# A nanobody against a ubiquitin-like protein

The target, a ubiquitin-like protein from a bilaterian animal: MSSSVPADMINLRLILVSGKTKEFLYSPNDSAADIAKHVYDNWPMDWEEEQVSSPNILRLIYQGRFLHGNVTLGALKLPLGKTTVMHLVARETLPEPNSQGQRNREKTGESNCCVIL

The starting nanobody: QVQLVESGGGLVQAGGSLRLSCAASGSISSINLMGWYRQAPGKERELVAAITTGQGNPYYADSVKGRFTISRDNAKNTVYLQMNSLKPEDTAVYYCAAINLLEELIYWGQGTQVTVSS

A model of the two together, with the target as the first chain:
């Protein structure tokens, strides 16, 4: 658990699509974009196979939604001194068997397909 | 559009097992990650397990490691959650989620109830 986490910080356990995890400490004032940039600049050595070309393609998923880049951890009301789990994913192109082109939909973690805005 | 239909929930005694299924249909070729979340009454939704649609790399929450196994049948576009050694604290509605990373879209099923009695 997170009993060693500073009482005024939030410990983020980030999960990659590969299943690898790493923990980082942040303050409530850090935004999703700040965190993405920080992780990019401090990329763990054991994540070499998952290295990305830019912090701008990194996204955080929390409680099943993508976080907008300017959302702070404090705005999410995350518990201080505790560990919170999020996916850290990279926006990437994948081979598509049926080539379904997609017009852009909401890109900030608010889905138009499953949840009405 | 992606539709997700969960099944396999129910009532089971502590120590028992259940197998959840999540069948995906529609525009599924662009889905990169599928997984299970759960929400107990009065609690926040939490990630339980996730699996990539390509290599099948799983992730498990600490609370379920060693007891739950996530798997995927690519031919049927179905994700399974085998839940063993169930505890009353596993009681929740379990939701399947499918994630399109390129478009940053997340699709949800309607949920299936799992109740573990002591």
């Amino acid at each position: 658990m997170s009993s060693s986490v500073p009482a005024d910080m939030i410990n983020l356990r980030l999960i990659l699509v590969s299943g690898k995890t790493k923990e980082f400490l942040y303050s409530p004032n850090d935004s999703a974009a700040d965190i993405a940039k920080h992780v990019y600049d401090n990329w763990p050595m054991d994540w070499e196979e998952e290295q990305v070309s830019s912090p701008n393609i990194l996204r955080l998923i929390y409680q099943g939604r993508f976080l907008h880049g300017n959302v702070t951890l404090g705005a999410l009301k995350l518990p201080l001194g505790k560990t919170t789990v999020m996916h850290l994913v990279a926006r990437e192109t994948l081979p598509e068997p049926n080539s379904q082109g997609q017009r852009n939909r909401e890109k900030t973690g608010e889905s138009n397909c499953c949840v009405i805005l | 559009q992606v539709q997700l239909v969960e099944s396999g929930g129910g009532l089971v005694q502590a120590g028992g097992s259940l197998r959840l299924s999540c069948a995906a249909s529609g525009s599924i070729s662009s889905i990169n990650l599928m997984g299970w979340y759960r929400q107990a009454p009065g609690k926040e939704r939490e990630l339980v397990a996730a699996i990539t649609t390509g290599q099948g790399n799983p992730y498990y929450a600490d609370s379920v490691k060693g007891r739950f196994t996530i798997s995927r049948d690519n031919a049927k576009n179905t994700v399974y959650l085998q839940m063993n050694s169930l505890k009353p604290e596993d009681t929740a509605v379990y939701y399947c989620a499918a994630i399109n990373l390129l478009e940053e879209l997340i699709y949800w099923g309607q949920g299936t109830q799992v109740t573990v009695s002591s």

The site spanned a sheet face bearing target I15, T21, I61, H87 and V89, bordered by loops carrying target V17, Q63, F66 and R91. The binder met it with all three CDR loops and part of its framework. Every structure and outcome here came from computational prediction, and no binding was measured.

Numbering is sequential along each chain, not an antibody scheme. Residues belong to the binder unless marked as the target's. Replacements were made on the working design, the best one up to that point.

## CDR2 against the target's strands

The first design combined S29D+P58A+Y59R. S29 had grazed target P97, P58 had grazed target G19, and Y59 had rested on target I15 and T21. Together the replacements were predicted to reduce affinity sharply. No reliable binding pose emerged, and this design alone could not show which change was responsible.

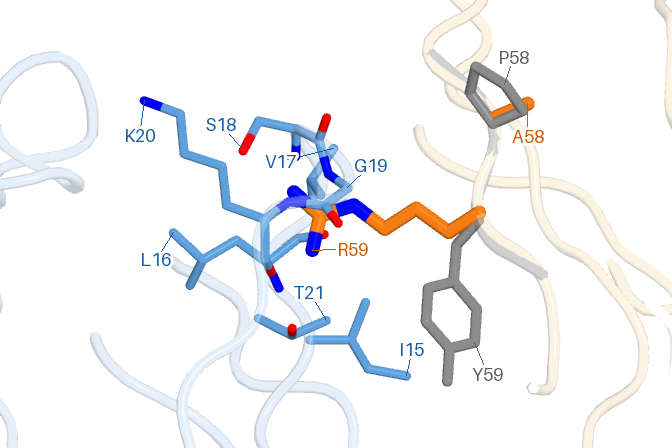
Y59R and P58A overlaid on the earlier pose near target I15, G19 and T21, with old side chains gray, new ones orange and target residues blue. Each close-up shows one of several predicted models, with close polar atoms joined by dashes; a bond that most other predictions lack is treated as absent in the text.

Next, Y59R alone replaced the ring lying on target I15 and T21. The modelling suggested a far less potent binder, again without a dependable pose. This replacement was therefore enough to cause a large loss, probably because a flexible, charged arginine covers a mostly nonpolar patch poorly. The starting sequence remained the working design.

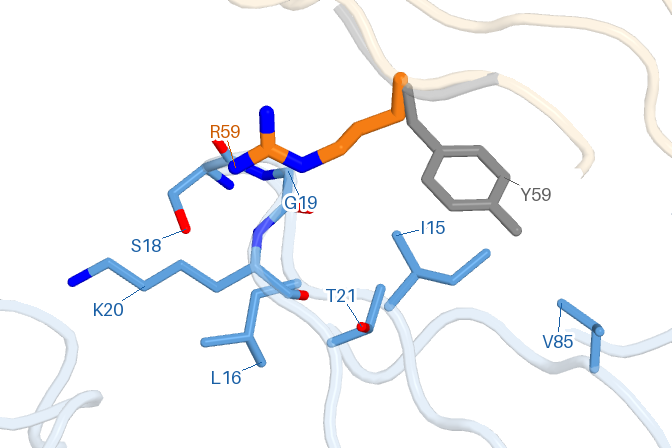
Y59R overlaid on the earlier pose beside target I15, T21 and V85.

## CDR3 along target F66, V89 and R91

L101N changed a leucine that lay against target V89. With the working design as the baseline, it lowered predicted affinity, and the binder could not be placed with confidence. Asparagine is close to leucine in size, but its amide needs hydrogen-bond partners that a valine side chain cannot supply.

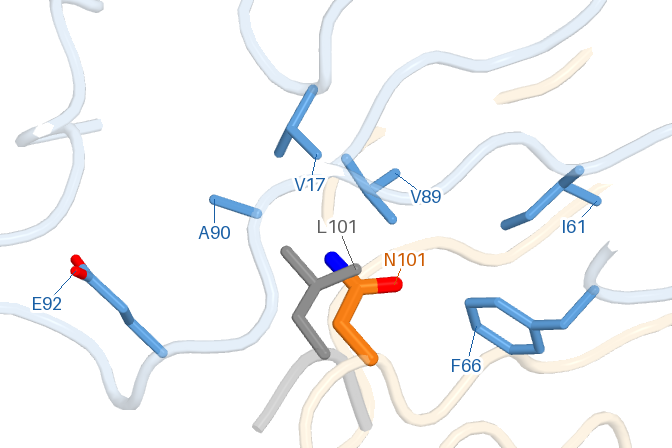
L101N near target I61, F66 and V89.

In L102R+E103R+I106V, the affected residues were L102, whose backbone hydrogen-bonded to target R91; E103, which brushed target R105; and I106, which covered target G64, R65 and F66. The binder carrying all three outperformed the working design in predicted binding and took its place. In a shifted pose, R102 kept the backbone bond and formed a salt bridge with target E92, R103 had no lasting contact, and V106 leaned on target F66. Added positive charge might have suited that acidic neighbor, but no single replacement could be credited.

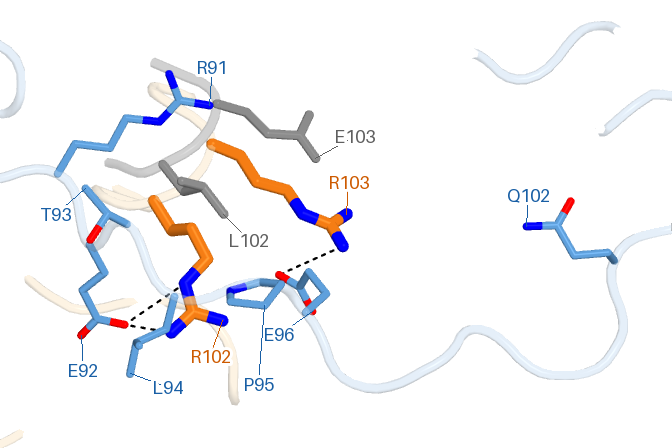
L102R and E103R beside target R91, E92 and L94.

L101I altered the branching of a side chain that now touched target F66 and V89. Relative to the working design, it was predicted to bind better, and it was carried forward. The pose adjusted, with I101 still against target V89 but off F66. Isoleucine branches nearer the backbone, which may have fitted this spot better while keeping it hydrophobic.

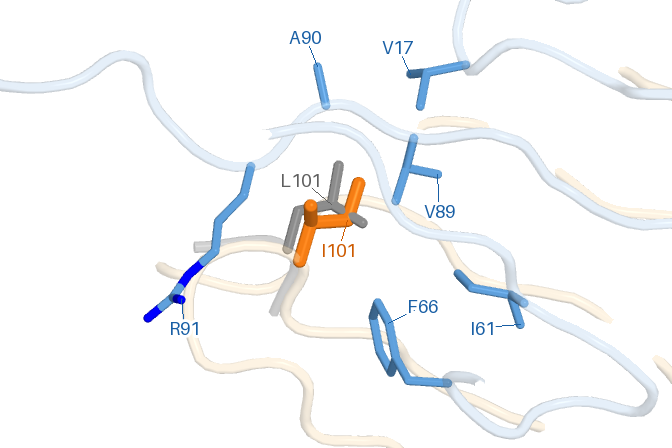
L101I among target F66, V89 and R91.

L105V shortened a residue that only skimmed target F66. The prediction flagged a large affinity loss, with no trustworthy pose. So faint a contact did not explain the result, although leucine might have been supporting the shape of CDR3.

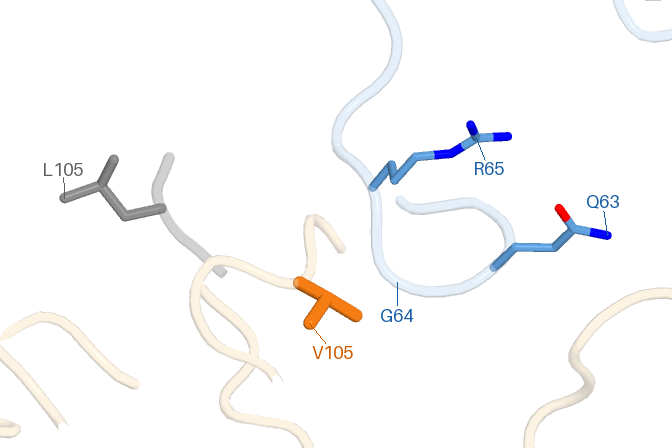
L105V overlaid on the earlier pose near target Q63, G64 and R65.

## The sheet face around target I15, I61 and H87

Y59L exchanged the ring spanning target I15, T21 and V85 for an aliphatic side chain. The replacement reduced predicted affinity. L59 reached target I15 and H87 instead, and as the binder moved, N57 gained a hydrogen bond to the backbone of target V17 while R45 lost one to the backbone of target Q63. Hydrophobicity alone seemed insufficient without tyrosine's reach and flat shape.

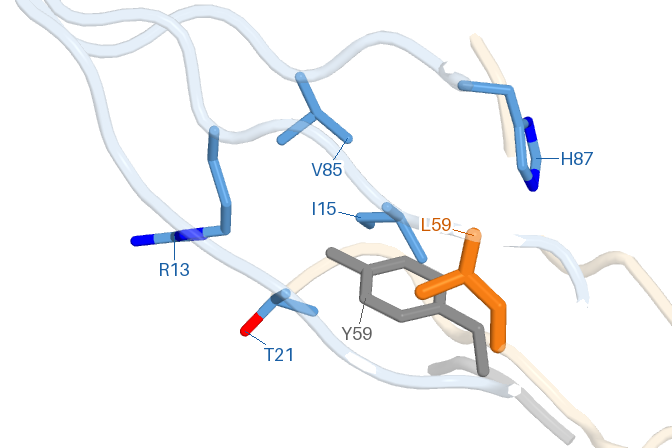
Y59L with target I15, T21, V85 and H87.

L33H put an imidazole in place of the CDR1 leucine that sat against target H87. It was predicted to render the binder much less potent. H33 lay against target V17 in an altered pose, and framework L47 met target H87. A rigid, polar ring was probably a poor substitute for leucine between these target residues.

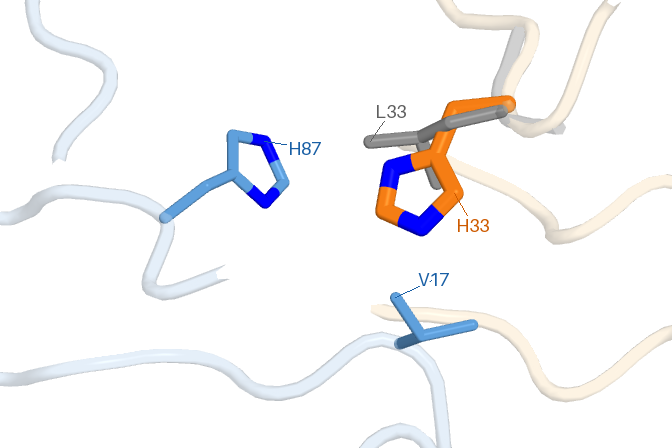
L33H near target V17 and H87, with the old binder overlaid on the new pose.

I99P replaced the CDR3 residue nestled against target I61 and F66. Computed affinity fell below the working design's baseline. Proline retained both partners, and the repositioned Y37 even gained a hydrogen bond to the backbone of target G64. The contacts thus offered no clear explanation, though proline restricts the backbone and lacks an amide hydrogen, which could have strained the base of the loop.

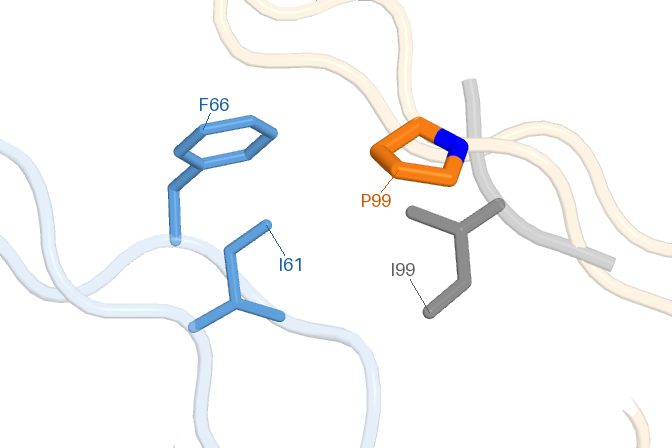
I99P against target I61 and F66.

## The CDR3 tip and the CDR2 surface

I101E placed an acid where isoleucine met target V89. This binder greatly underperformed the working design in predicted binding and had no convincing pose. Shielding a carboxylate from water against a nonpolar surface is costly, and nearby target R91 apparently did not compensate.

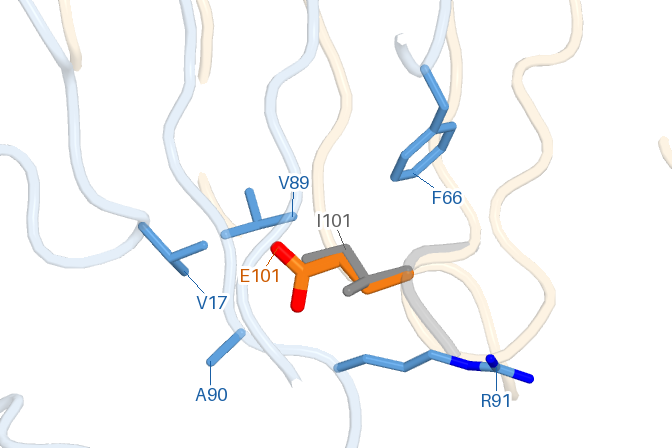
I101E overlaid on the earlier pose near target F66, V89 and R91.

R102H replaced the arginine that paired with target E92 and bonded through its backbone to target R91. By prediction, it probably bound about the same, so the working design stood. H102 kept only the backbone hydrogen bond, suggesting that the salt bridge had contributed little.

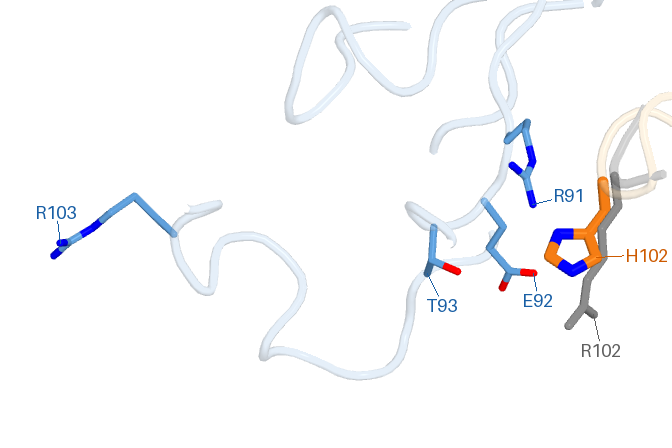
R102H beside target R91 and E92.

A50Y enlarged a small CDR2 residue at the fringe of target H87. The computation flagged an affinity loss. Y50 and L47 both met target H87, but the binder shifted, L33 moved from target H87 to V17, and N57 lost its hydrogen bond to the backbone of target S18. The bulky ring seemed to win its contact by displacing others.

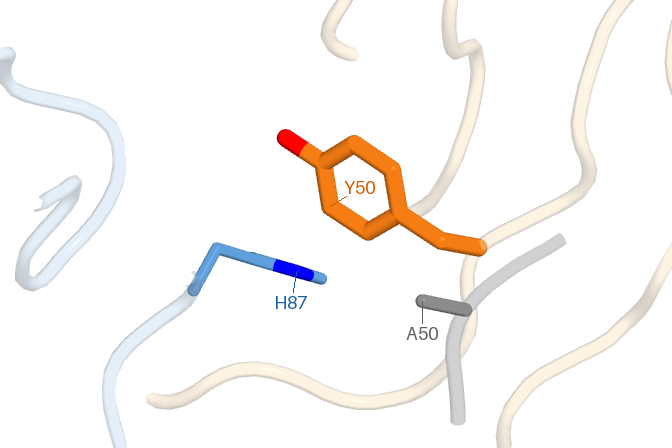
A50Y next to target H87.

R102S trimmed away the side chain that reached target E92, at the position backbone-bonded to target R91. The replacement was roughly neutral for predicted affinity and was not adopted. Serine, like histidine, preserved the backbone bond without the salt bridge. This position therefore appeared to work mainly through its main chain.

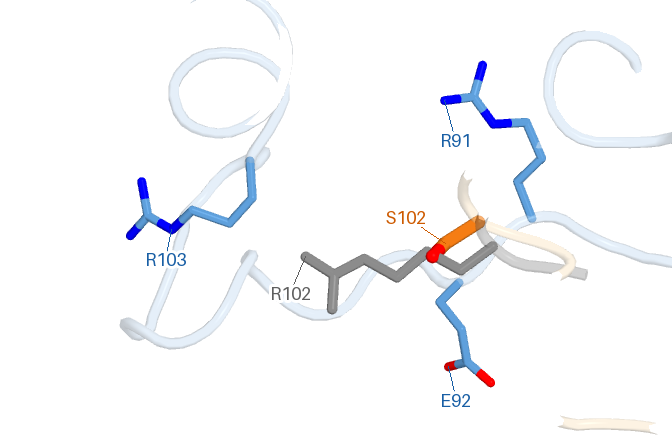
R102S beside target R91 and E92.

L33V+N57D+Y59V involved L33 on target H87, N57 touching and hydrogen-bonding to target S18, and Y59 across target I15, T21 and V85. The combination was expected to make the binder less potent. After a change of pose, V33 met target V17, D57 bonded backbone to backbone with target S18, and V59 touched target I15 and G19. R45 lost its bond to the backbone of target Q63. Reduced coverage at position 59 was a plausible cause, as with Y59L, but the effects could not be separated.

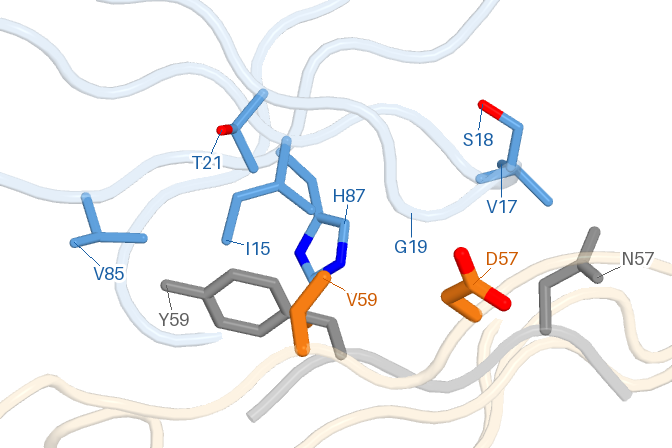
Y59V and N57D near target I15, S18, G19 and T21.

I101D introduced a short acidic side chain at the contact with target V89. Against the working design, it lowered predicted affinity steeply. D101 left target V89 and merely brushed target A90 and R91, while the shift took Y59 off target T21. Along with asparagine and glutamate, this pointed to a need for a nonpolar residue here.

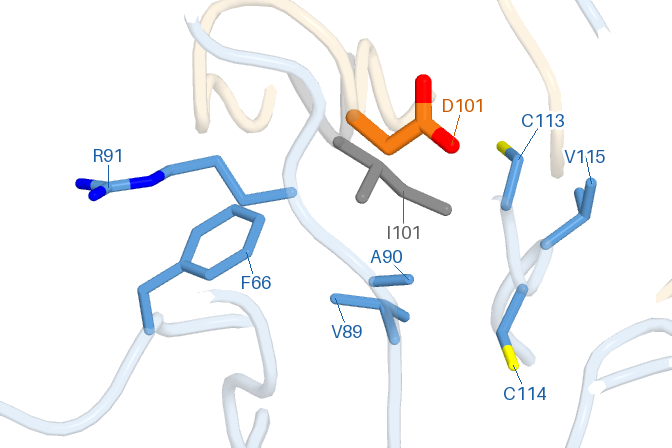
I101D near target V89, A90 and R91.

Y59F+I101L+V106I removed the hydroxyl from the ring on target I15, T21 and V85, and restored the starting residues in place of I101, on target V89, and V106, on target G64 and F66. This binder fell far short of the working design in modelled binding. F59 no longer reached target T21, whereas L101 added target F66, I106 added target R65, and R102 met target L94. In the new pose, E44 and R45 lost hydrogen bonds to target Q63. Extra packing apparently failed to offset these losses, though no one replacement could be blamed.

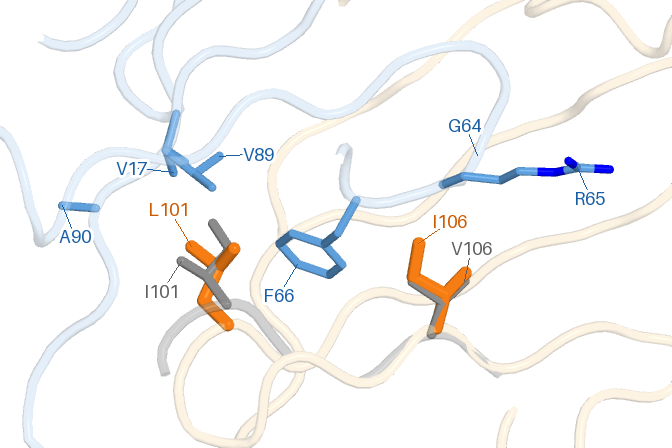
I101L and V106I near target G64, F66 and V89, with the old binder overlaid on the new pose.

## CDR1 and CDR2 near target V17 and S18

N32D added a negative charge at a CDR1 position with no consistent target contact in the working design. It was predicted to bind better and became the new working design. D32 itself only grazed target V17. However, the pose shifted so that L33 gained target V17, and N57 traded its earlier contacts with target S18 for a backbone-to-backbone hydrogen bond. The benefit was probably indirect, arising from how the loops sat.

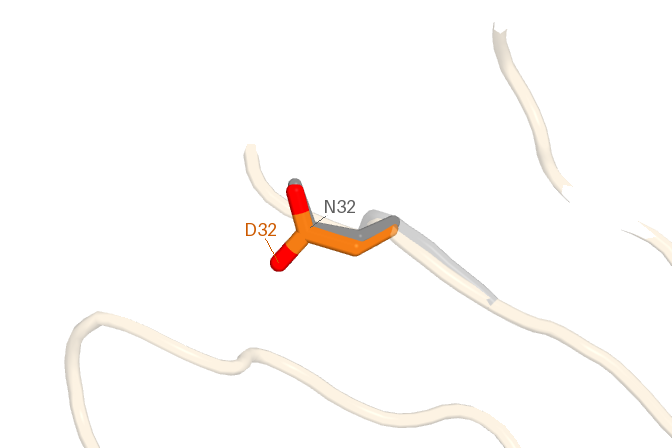
N32D with the old binder overlaid on the new pose and no target residue close enough to draw.

G56A+Y59T+V106P changed a glycine at the edge of target S18, the tyrosine on target I15, T21 and V85, and the valine on target G64 and F66. The prediction flagged a large affinity loss. A56 made no stable contact, T59 retained only target I15, and P106 just skimmed target G64. As the binder moved, L33 left target V17, and the bonds from R45 to target Q63 and N57 to target S18 disappeared. Thinner packing on both sides of the site probably contributed, but the individual effects were unresolved.

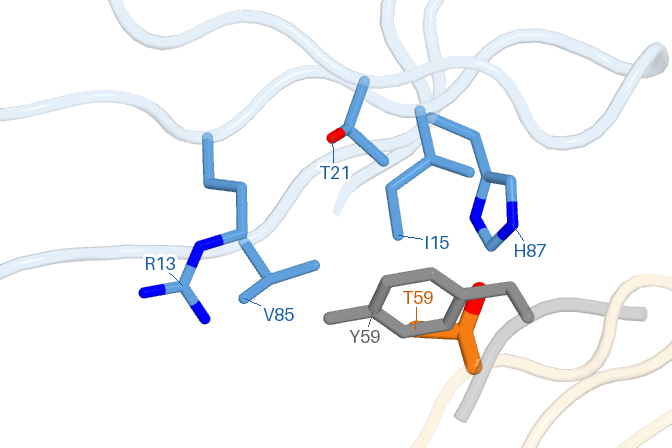
Y59T with target I15, T21 and V85.

## The whole interface

The best design carried N32D+L101I+L102R+E103R+I106V. It was predicted to bind far better than the start, with a confidently modelled interface.

Its sequence: QVQLVESGGGLVQAGGSLRLSCAASGSISSIDLMGWYRQAPGKERELVAAITTGQGNPYYADSVKGRFTISRDNAKNTVYLQMNSLKPEDTAVYYCAAINIRRELVYWGQGTQVTVSS

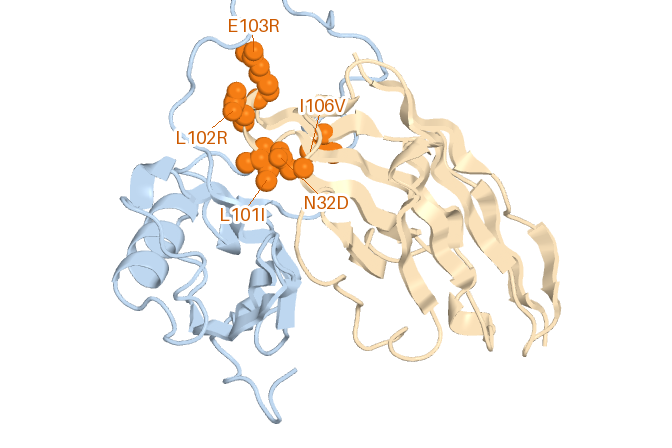
The final complex, with the target pale blue, the binder pale orange and side chains differing from the start as orange spheres.

The predictions favored nonpolar coverage of the target's sheet: tyrosine at 59 over target I15, T21 and V85, leucine at 33 against target V17 and H87, isoleucine at 99 on target I61 and F66, and isoleucine at 101 on target V89. They also favored aspartate at 32, while valine at 106 was supported only in combination.

Polar contacts surrounded this core. E44 and R45 hydrogen-bonded to target Q63, D62 paired with target R13, and E104 paired with target R59 and R91, although none of these was varied. Position 102 bonded to target R91 through its backbone and accepted arginine, histidine or serine. The binder's R103 ended up near the like-charged target R103, so its own value remained uncertain.

The predictions argued against polar or acidic residues at 101, histidine at 33, a bulky ring at 50, proline at 99 and valine at 105. Above all they favored keeping Y59, since every design that replaced it was computed to bind worse.